Side-chain swaps in a minibinder against a DUF1643 domain-containing protein

The target is a DUF1643 domain-containing protein from Xiamenia xianingshaonis.

Target sequence: MALLKEGETLAVVKSHGAYTVDGNAICCNEEQGSEEEEKVRRLLTLPLAGEKNACEVLVVGINPSTAKPGRSDRTTSILARVFYTLGYDTLNVINLYFNRDPKANGVDFASKADFNDYKDLFEKADAVVCAWGLDLKFPAKNSEALDVLAQYEDKLWCIERNGKFPVHPRRWCYGDNCTFRKFPITKWREENLGR

Starting binder sequence: MSNEIIKINRQEYEDMLEVLEEDIEEFEKSGQLEDLDEVTVNYWRRIKEAIESGRLEADATEEEKQELLEAIEKVVEKWEENQ

In silico complex, binder last:
């Protein structure tokens, strides 16, 4: 069951801003899908509100990010706030790439994820939110992940902002013009990546 | 030109300022900004115009609104210089 509605703006979600998920209490890398967590973060799982709706959202980002010492992970805090407000009780985050590489503009392209490892997550998710941002090089360099996502096209969503999608969560929080939309990955790839 | 009153709460103010400060820091270190495009810059311009014309209603002091304005100006200037 998808709790997302096409055309619904984030302004509606953020107007419930009294629903505070403490960013410092968000736990990264809870026991979910990873055997090599000390080196690579393959999956982040965050329980949001217990089991009220039994609805799971899966977000697809670029690479794991980390908060600075003494700060929460802002991307995770934004995601948690949005999907908690929408009524999801589980947030899962996976990424196109496993590693942070400060010298390669924050992405280690050699660490691309094999999305065939996540098929159980795609099957369980009530919505899959593509959130890798507007820079096409990131999805372009992991076309195999896009092939797997296309198998679940009916449950793919994203944020659109002023005609552009899929918007990265760091850009979700500053306006009323961010809206949820279905993400037509097959058509999007043809139009943006030439496939 | 818009006569729109823009309303932001305390959390939105803090998020905006943090993002702008991160953008300034990232640009100074790498010369580039991930996902900063004209759509986002135009949003910042709307916020700037609202502050300058007294149309920003925010859970923030006037000094805090000025801090936000200055951060916006830095990000927009850096983006424009690299177009």
């Amino acid at each position: 069951m998808a709790l997302l509605k096409e055309g619904e703006t984030l302004a509606v979600v953020k107007s419930h801003g009294a629903y505070t998920v403490d960013g410092n209490a968000i736990c990264c890398n809870e026991e979910q899908g990873s055997e090599e967590e000390e080196k690579v973060r393959r999956l982040l799982t965050l329980p949001l509100a217990g089991e009220k709706n039994a609805c799971e959202v899966l977000v697809v980002g670029i690479n794991p990010s980390t908060a600075k010492p003494g700060r929460s992970d802002r991307t995770t805090s934004i995601l948690a706030r949005v999907f908690y407000t929408l009524g999801y009780d589980t947030l899962n985050v996976i990424n196109l790439y496993f590693n942070r590489d400060p010298k390669a503009n924050g992405v280690d392209f050699a660490s691309k994820a094999d999305f065939n490892d996540y098929k159980d997550l795609f099957e369980k998710a009530d919505a899959v939110v593509c959130a890798w941002g507007l820079d096409l090089k990131f999805p372009a360099k992991n076309s195999e992940a896009l092939d797997v996502l296309a198998q679940y096209e009916d449950k793919l969503w994203c944020i659109e902002r002023n005609g552009k999608f899929p918007v990265h969560p760091r850009r979700w929080c500053y306006g009323d013009n961010c809206t949820f939309r279905k993400f037509p990955i097959t058509k999007w790839r043809e139009e943006n990546l030439g496939r | 030109m818009s006569n729109e009153i823009i309303k932001i709460n305390r959390q939105e103010y803090e998020d905006m300022l943090e993002v702008l400060e991160e953008d300034i820091e990232e640009f100074e270190k790498s010369g580039q900004l991930e996902d900063l495009d004209e759509v986002t810059v135009n949003y910042w311009r709307r916020i700037k115009e609202a502050i300058e014309s007294g149309r920003l209603e925010a859970d923030a002091t006037e000094e805090e609104k000025q801090e936000l304005l200055e951060a916006i100006e830095k990000v927009v200037e850096k983006w424009e210089e690299n177009q």

Nothing here is measured in a lab: the structures and the effect of every swap are computed predictions.

The first mutant swaps binder Leu36 to Lys and Val39 to Tyr, and is predicted to bind the target less readily. In the starting binder, loop residue Leu36 grazes target Arg171, and Val39 on helix 2 rests against target Asn162. The mutant cannot be placed reliably. A positive charge near arginine or an oversized ring could be responsible. The starting binder remains the working design.

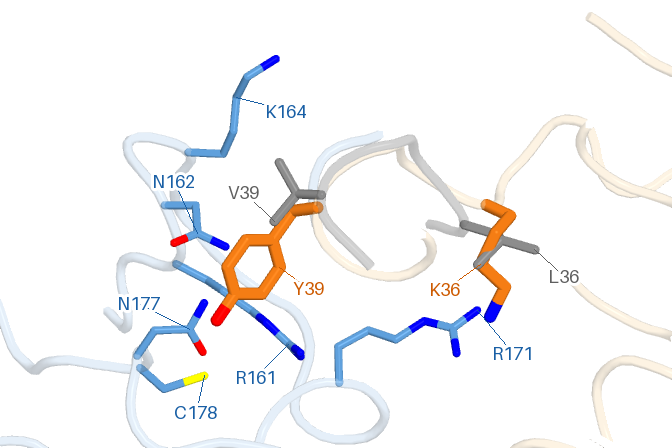
Leu36 to Lys and Val39 to Tyr, overlaid on the earlier pose near target Asn162 and Arg171, with old side chains gray, new ones orange and target residues blue. Each close-up shows one of several predicted models, with close polar atoms joined by dashes; the text counts only contacts that most of the models share.

As for Arg46 to Lys on helix 2, the binder is expected to hold the target about as well as before. Arg46 has no consistent partner, and the lysine only brushes target Asp176, which suggests a peripheral position. The swap is not kept.

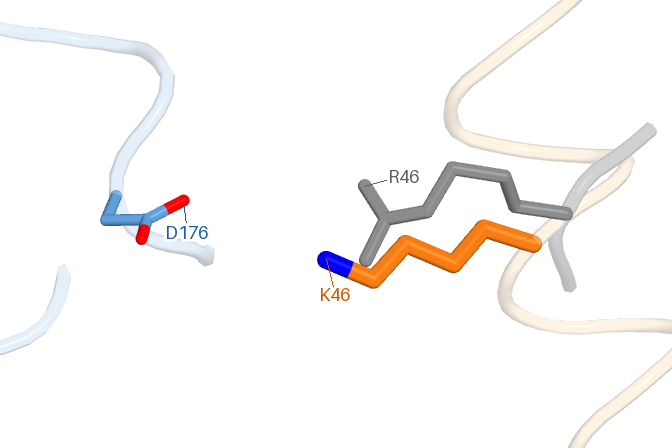
Arg46 to Lys, beside target Asp176.

With Gln11 to Asp, Asp23 to Leu and Trp44 to Phe, the modelled association deteriorates. On helix 1 of the working design, Gln11 grazes target Arg81 and Asp23 forms salt bridges with target Arg170 and Arg171. On helix 2, Trp44 lies against target Tyr174. No dependable arrangement emerges for the mutant, which is dropped. Depriving the arginines of an acid is a plausible cause, though the swaps are not separated.

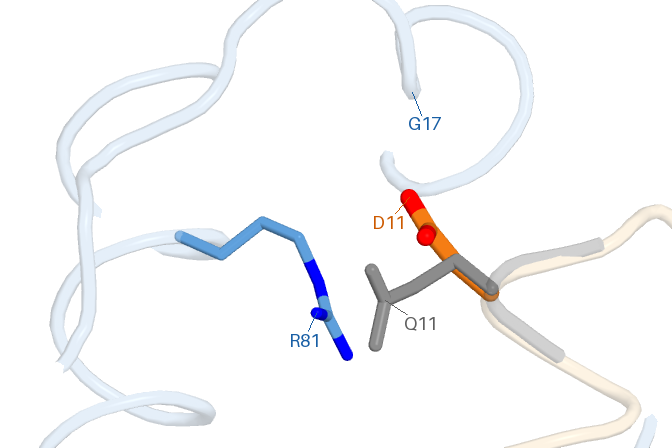
Gln11 to Asp, overlaid on the earlier pose near target Gly17 and Arg81.

Once Glu22 to Leu is introduced on helix 1, the predicted interaction weakens. Glutamate pairs with target Arg74, whereas the leucine mutant finds no clear way to dock. A hydrocarbon side chain probably suits this basic surface poorly, and Glu22 stays.

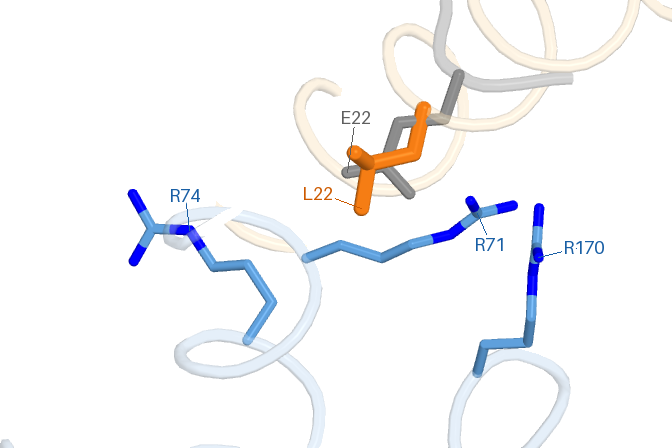
Glu22 to Leu, with target Arg71, Arg74 and Arg170.

If the binder takes Asp15 to Ala, Glu18 to Gln and Asp35 to Pro, it is expected to bind less strongly. Beforehand, on helix 1, Asp15 pairs with target Arg81 and Glu18 leans on target Arg74, while loop residue Asp35 hydrogen-bonds to the backbone of target Leu134. Afterward the binder's placement is uncertain. Lost negative charge or a loop constrained by proline might explain this, and none of the swaps is kept.

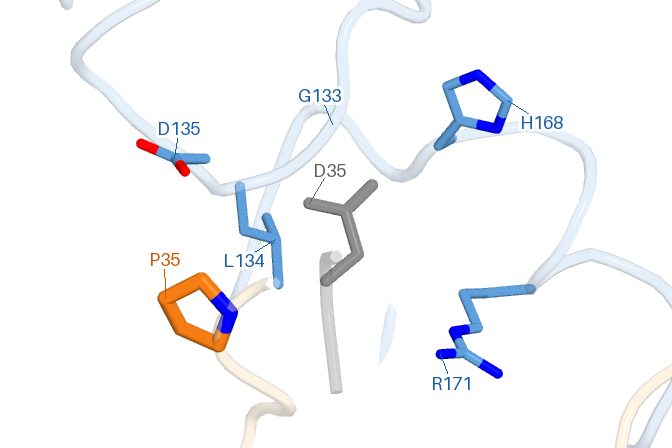
Asp35 to Pro, overlaid on the earlier pose near target Leu134, Asp135 and Arg171.

For predicted binding, the combination of Gln11 to Asp, Glu18 to Asp and Glu26 to Asp, all on helix 1, is beneficial. Position 11 trades its glancing contact with target Arg81 for packing and a hydrogen bond with target His16. Asp18 adds a salt bridge to its packing against target Arg74, and Asp26 retains the bridge to target Arg170. The binder also shifts: its Asp15 takes over from Glu22 in pairing with target Arg74, its Val19 meets target Arg170, and its Glu34 pairs with target Lys137. This mutant becomes the working design.

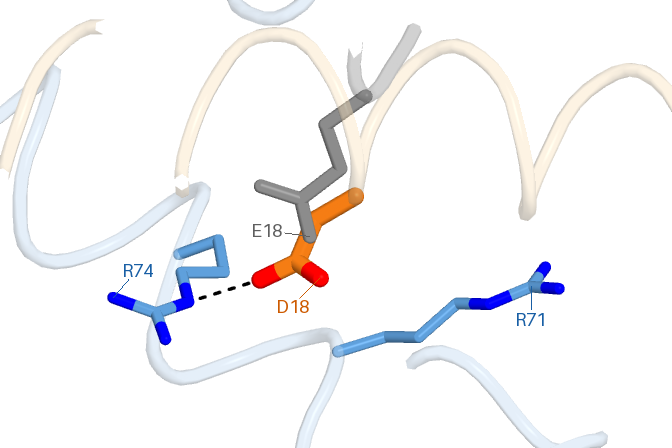
Glu18 to Asp, with target Arg71 and Arg74.

Swap Asp11 to Gln, and the binder is now predicted to bind less readily. Glutamine leaves target His16 and again just skims target Arg81. The binder moves, losing contacts that include the bridge from its Asp18 to target Arg74. This reversal isolates Asp11 as useful, perhaps because it helps position helix 1, and the aspartate is retained.

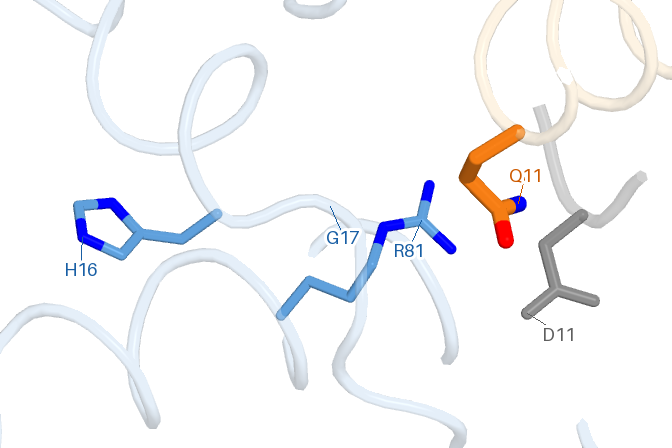
Asp11 to Gln, with target His16, Gly17 and Arg81.

In the case of Glu12 to Asp and Lys29 to Arg on helix 1, computed binding roughly matches the working design. Position 12 goes from grazing target Lys14 and Ser15 to packing and hydrogen bonding with target His16. Position 29 goes from grazing target Asp101 to lying against target Pro102, near the like charge of target Arg100. Binder Asp15 loses its bridge to target Arg74. Gains and losses may cancel, and neither swap is adopted.

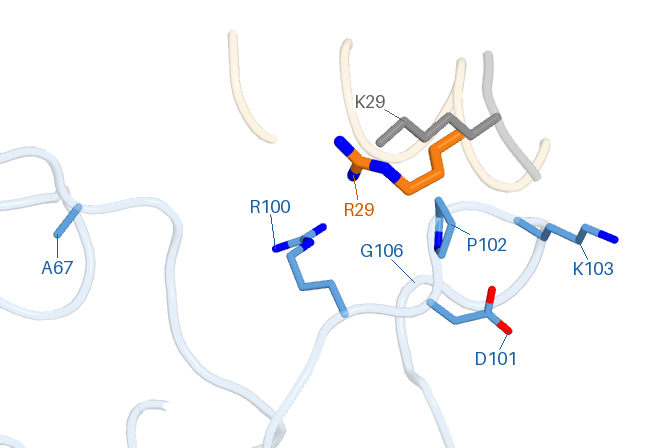
Lys29 to Arg, with target Arg100, Asp101 and Pro102.

With Asp37 to Glu and Trp44 to His, the association is predicted to deteriorate. Either acid at loop position 37 pairs with target Arg161, but histidine loses the tryptophan's packing against target Tyr174, and the binder shifts. The smaller, more polar ring is the likelier cause, although the swaps come together. Both are discarded.

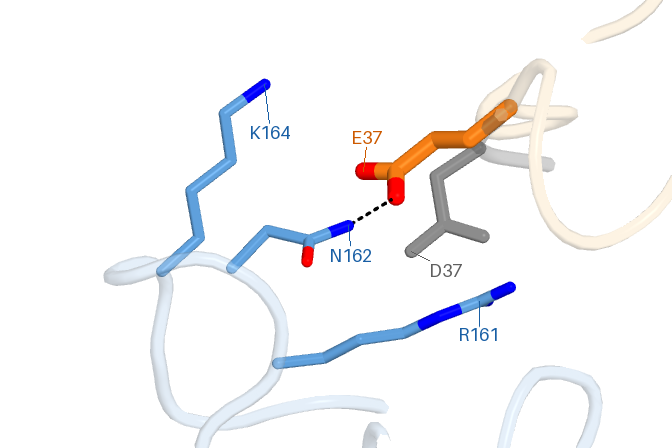
Asp37 to Glu, with target Arg161, Asn162 and Lys164.

Once Trp44 to Tyr is introduced, the modelled interaction weakens sharply. Tryptophan sits against target Tyr174, while the tyrosine mutant has no trustworthy placement. An aromatic ring alone is apparently insufficient, and the hydroxyl may be poorly accommodated. The working design is unchanged.

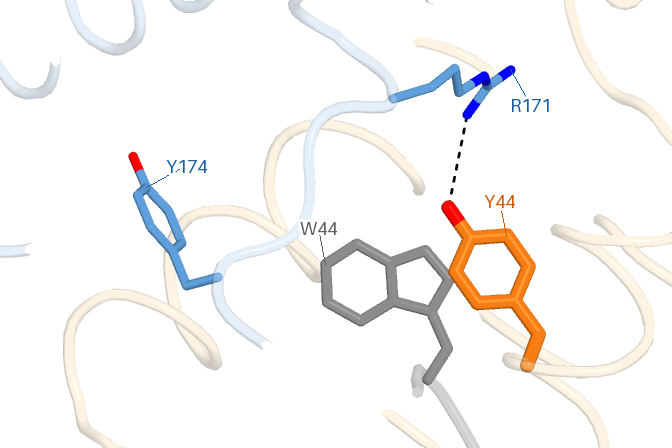
Trp44 to Tyr, with target Arg171 and Tyr174.

If the swaps are Glu22 to Lys, Glu25 to Leu and Asp37 to Thr, the binder is expected to bind far less strongly. In the working design, Glu22 pairs with target Arg170 and Asp37 with target Arg161, while Glu25 on helix 1 has no stable partner. The mutant cannot be docked with confidence and is set aside. Reversing one charge and removing another, each facing an arginine, probably accounts for much of the loss.

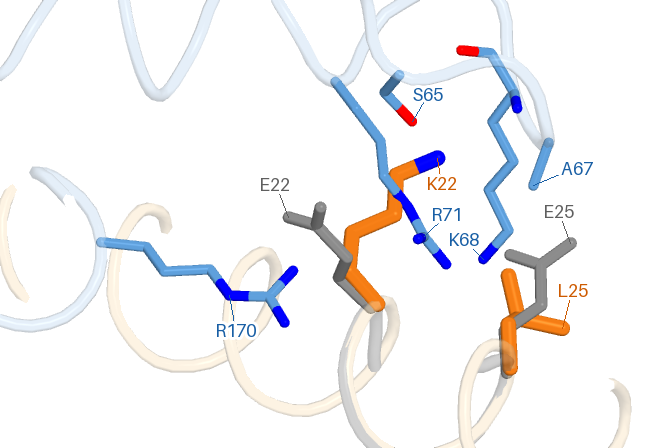
Glu22 to Lys and Glu25 to Leu, overlaid on the earlier pose near target Lys68, Arg71 and Arg170.

For computed binding, Asp26 to Glu is beneficial. Both acids pair with target Arg170, but the longer one also approaches the like charge of target Asp135, and binder Glu34 loses its bridge to target Lys137. These contacts do not explain the gain. The result does suggest that the earlier triple swap improved despite Asp26. Glu26 returns to the working design.

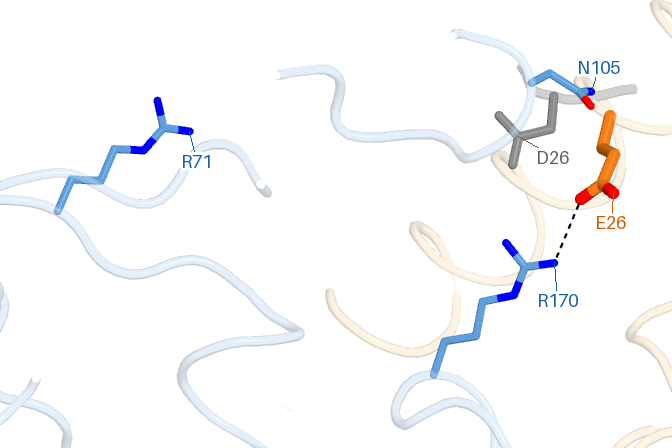
Asp26 to Glu, with target Arg71, Asn105 and Arg170.

Swap Val19 to Ile on helix 1, and the binder is now predicted to bind much less readily. Valine fits against both Arg74 and Tyr174 of the target, whereas isoleucine keeps only the tyrosine. The binder shifts, and its Asp35 loses a bridge to target Arg171. The site may be too snug for one more carbon, so Val19 stays.

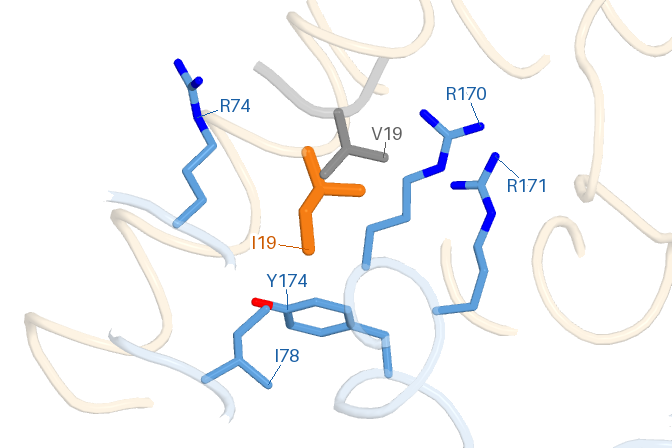
Val19 to Ile, with target Arg74, Ile78 and Tyr174.

As for Leu33 to Asn in the binder's loop, the mutant is expected to bind far more tightly. Leucine makes no lasting target contact, and asparagine only skims target Arg171. Meanwhile binder Glu26 loses its bridge to target Arg170, and binder Asp35 loses a backbone hydrogen bond to target Arg171. The contacts leave so large a gain unexplained, though asparagine might favor a helpful loop shape. Asn33 is carried forward.

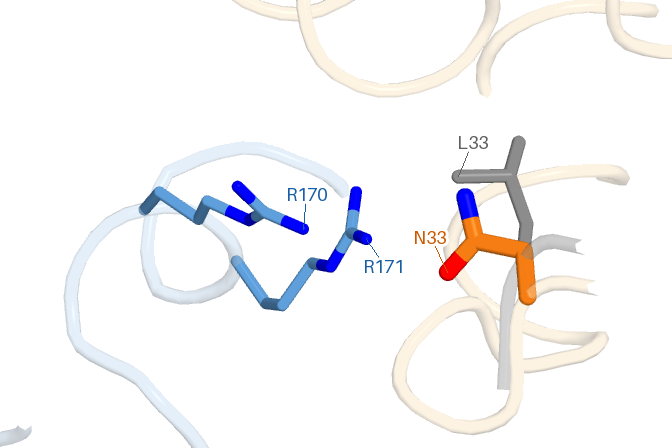
Leu33 to Asn, with target Arg170 and Arg171.

With Tyr43 to Val on helix 2, the modelled association deteriorates greatly. Tyrosine covers target Tyr174 and Gly175, but valine scarcely reaches the former. The binder moves, and its Leu36 comes away from target Arg171. A short, branched side chain seems unable to replace the broad ring, and Tyr43 is retained.

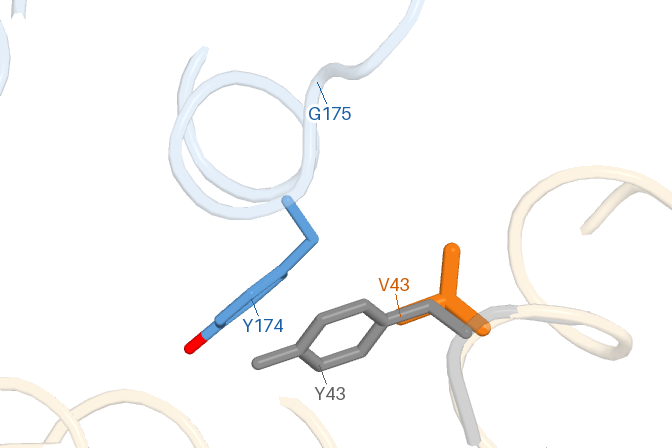
Tyr43 to Val, with target Tyr174 and Gly175.

Once Glu34 to Asp and Trp44 to Phe are introduced, the predicted interaction strengthens. Either acid at loop position 34 lies against target Asp135 despite their like charges, and phenylalanine meets target Tyr174 as tryptophan does. The contacts reveal no cause, and neither swap can be credited alone. Still, tolerance of phenylalanine fits the idea that position 44 prefers a largely nonpolar ring. Both swaps enter the working design.

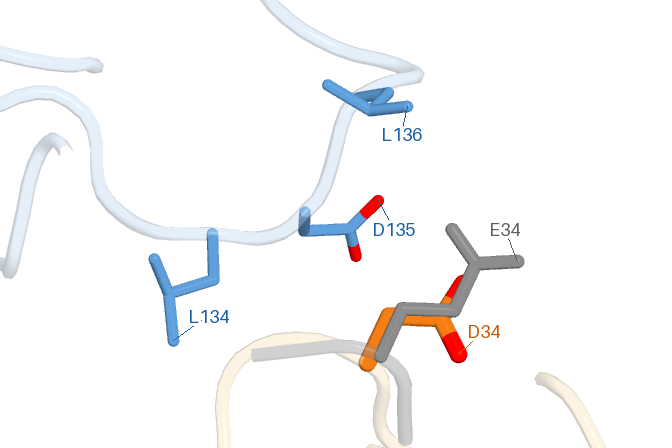
Glu34 to Asp, with target Leu134, Asp135 and Leu136.

If the binder takes Asp15 to Asn and Tyr43 to Ile, it is expected to bind much less strongly. Position 15 stays against target Arg74, but exchanges a salt bridge with target Arg71 and a hydrogen bond with target Ser15 for a hydrogen bond with target Tyr174. Ile43 keeps target Tyr174 but loses Gly175. As the binder shifts, its Glu14 and Asp18 replace Glu22 in pairing with target Arg74, and its Val19 loses its packing. Either swap could be responsible, and neither is kept.

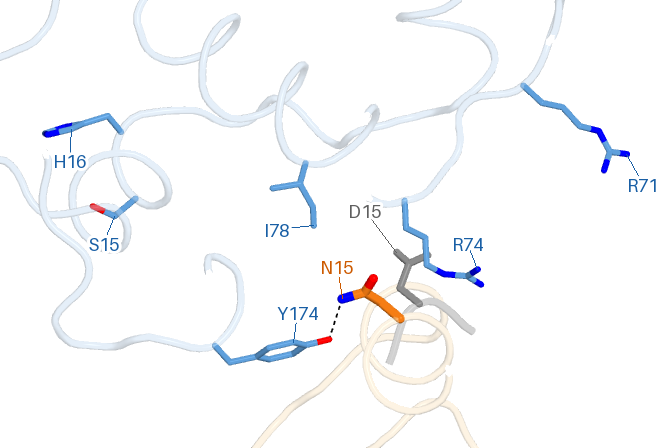
Asp15 to Asn, with target Ser15, Arg71, Arg74 and Tyr174.

The best design overall carries Gln11 to Asp, Glu18 to Asp, Leu33 to Asn, Glu34 to Asp and Trp44 to Phe. Its interface is modelled with confidence, and its predicted binding is far better than that of the starting binder.

Final binder sequence: MSNEIIKINRDEYEDMLDVLEEDIEEFEKSGQNDDLDEVTVNYFRRIKEAIESGRLEADATEEEKQELLEAIEKVVEKWEENQ

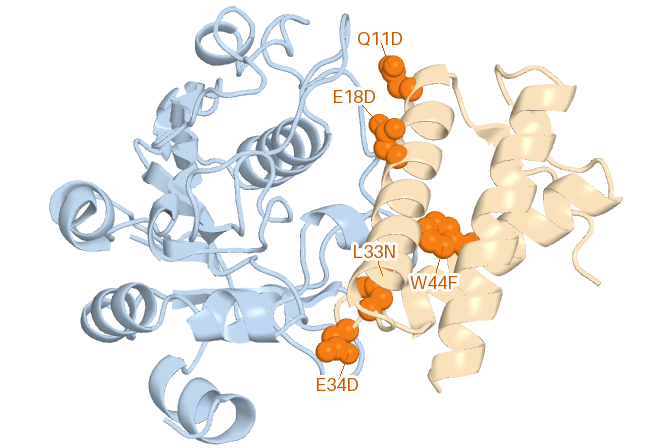
The whole final complex, with the target pale blue, the binder pale orange and side chains that differ from the start as orange spheres.

Against this target, the predictions favor an acidic binder face with a closely fitted nonpolar patch. On helix 1, binder Glu14, Asp15 and Asp18 gather around target Arg71, while binder Glu22, Asp23 and Glu26 engage target Arg74, Arg170, Arg171 and Lys137. In the loop, binder Asp35 pairs with target Arg170 and Arg171, and binder Asp37 with target Arg161. Single swaps favor Asp at binder position 11, Glu at 22 and 26, and especially Asn at 33, although positions 11 and 33 are not among the final design's main contacts.

The nonpolar patch centers on target Tyr174, which the binder surrounds with Met16, a compact Val19, a broad Tyr43, and Phe or Trp at 44. The predictions argue against enlarging Val19 to Ile, shrinking Tyr43 to a branched side chain, placing Tyr or probably His at 44, and neutralizing or reversing the acids that face the target's arginines.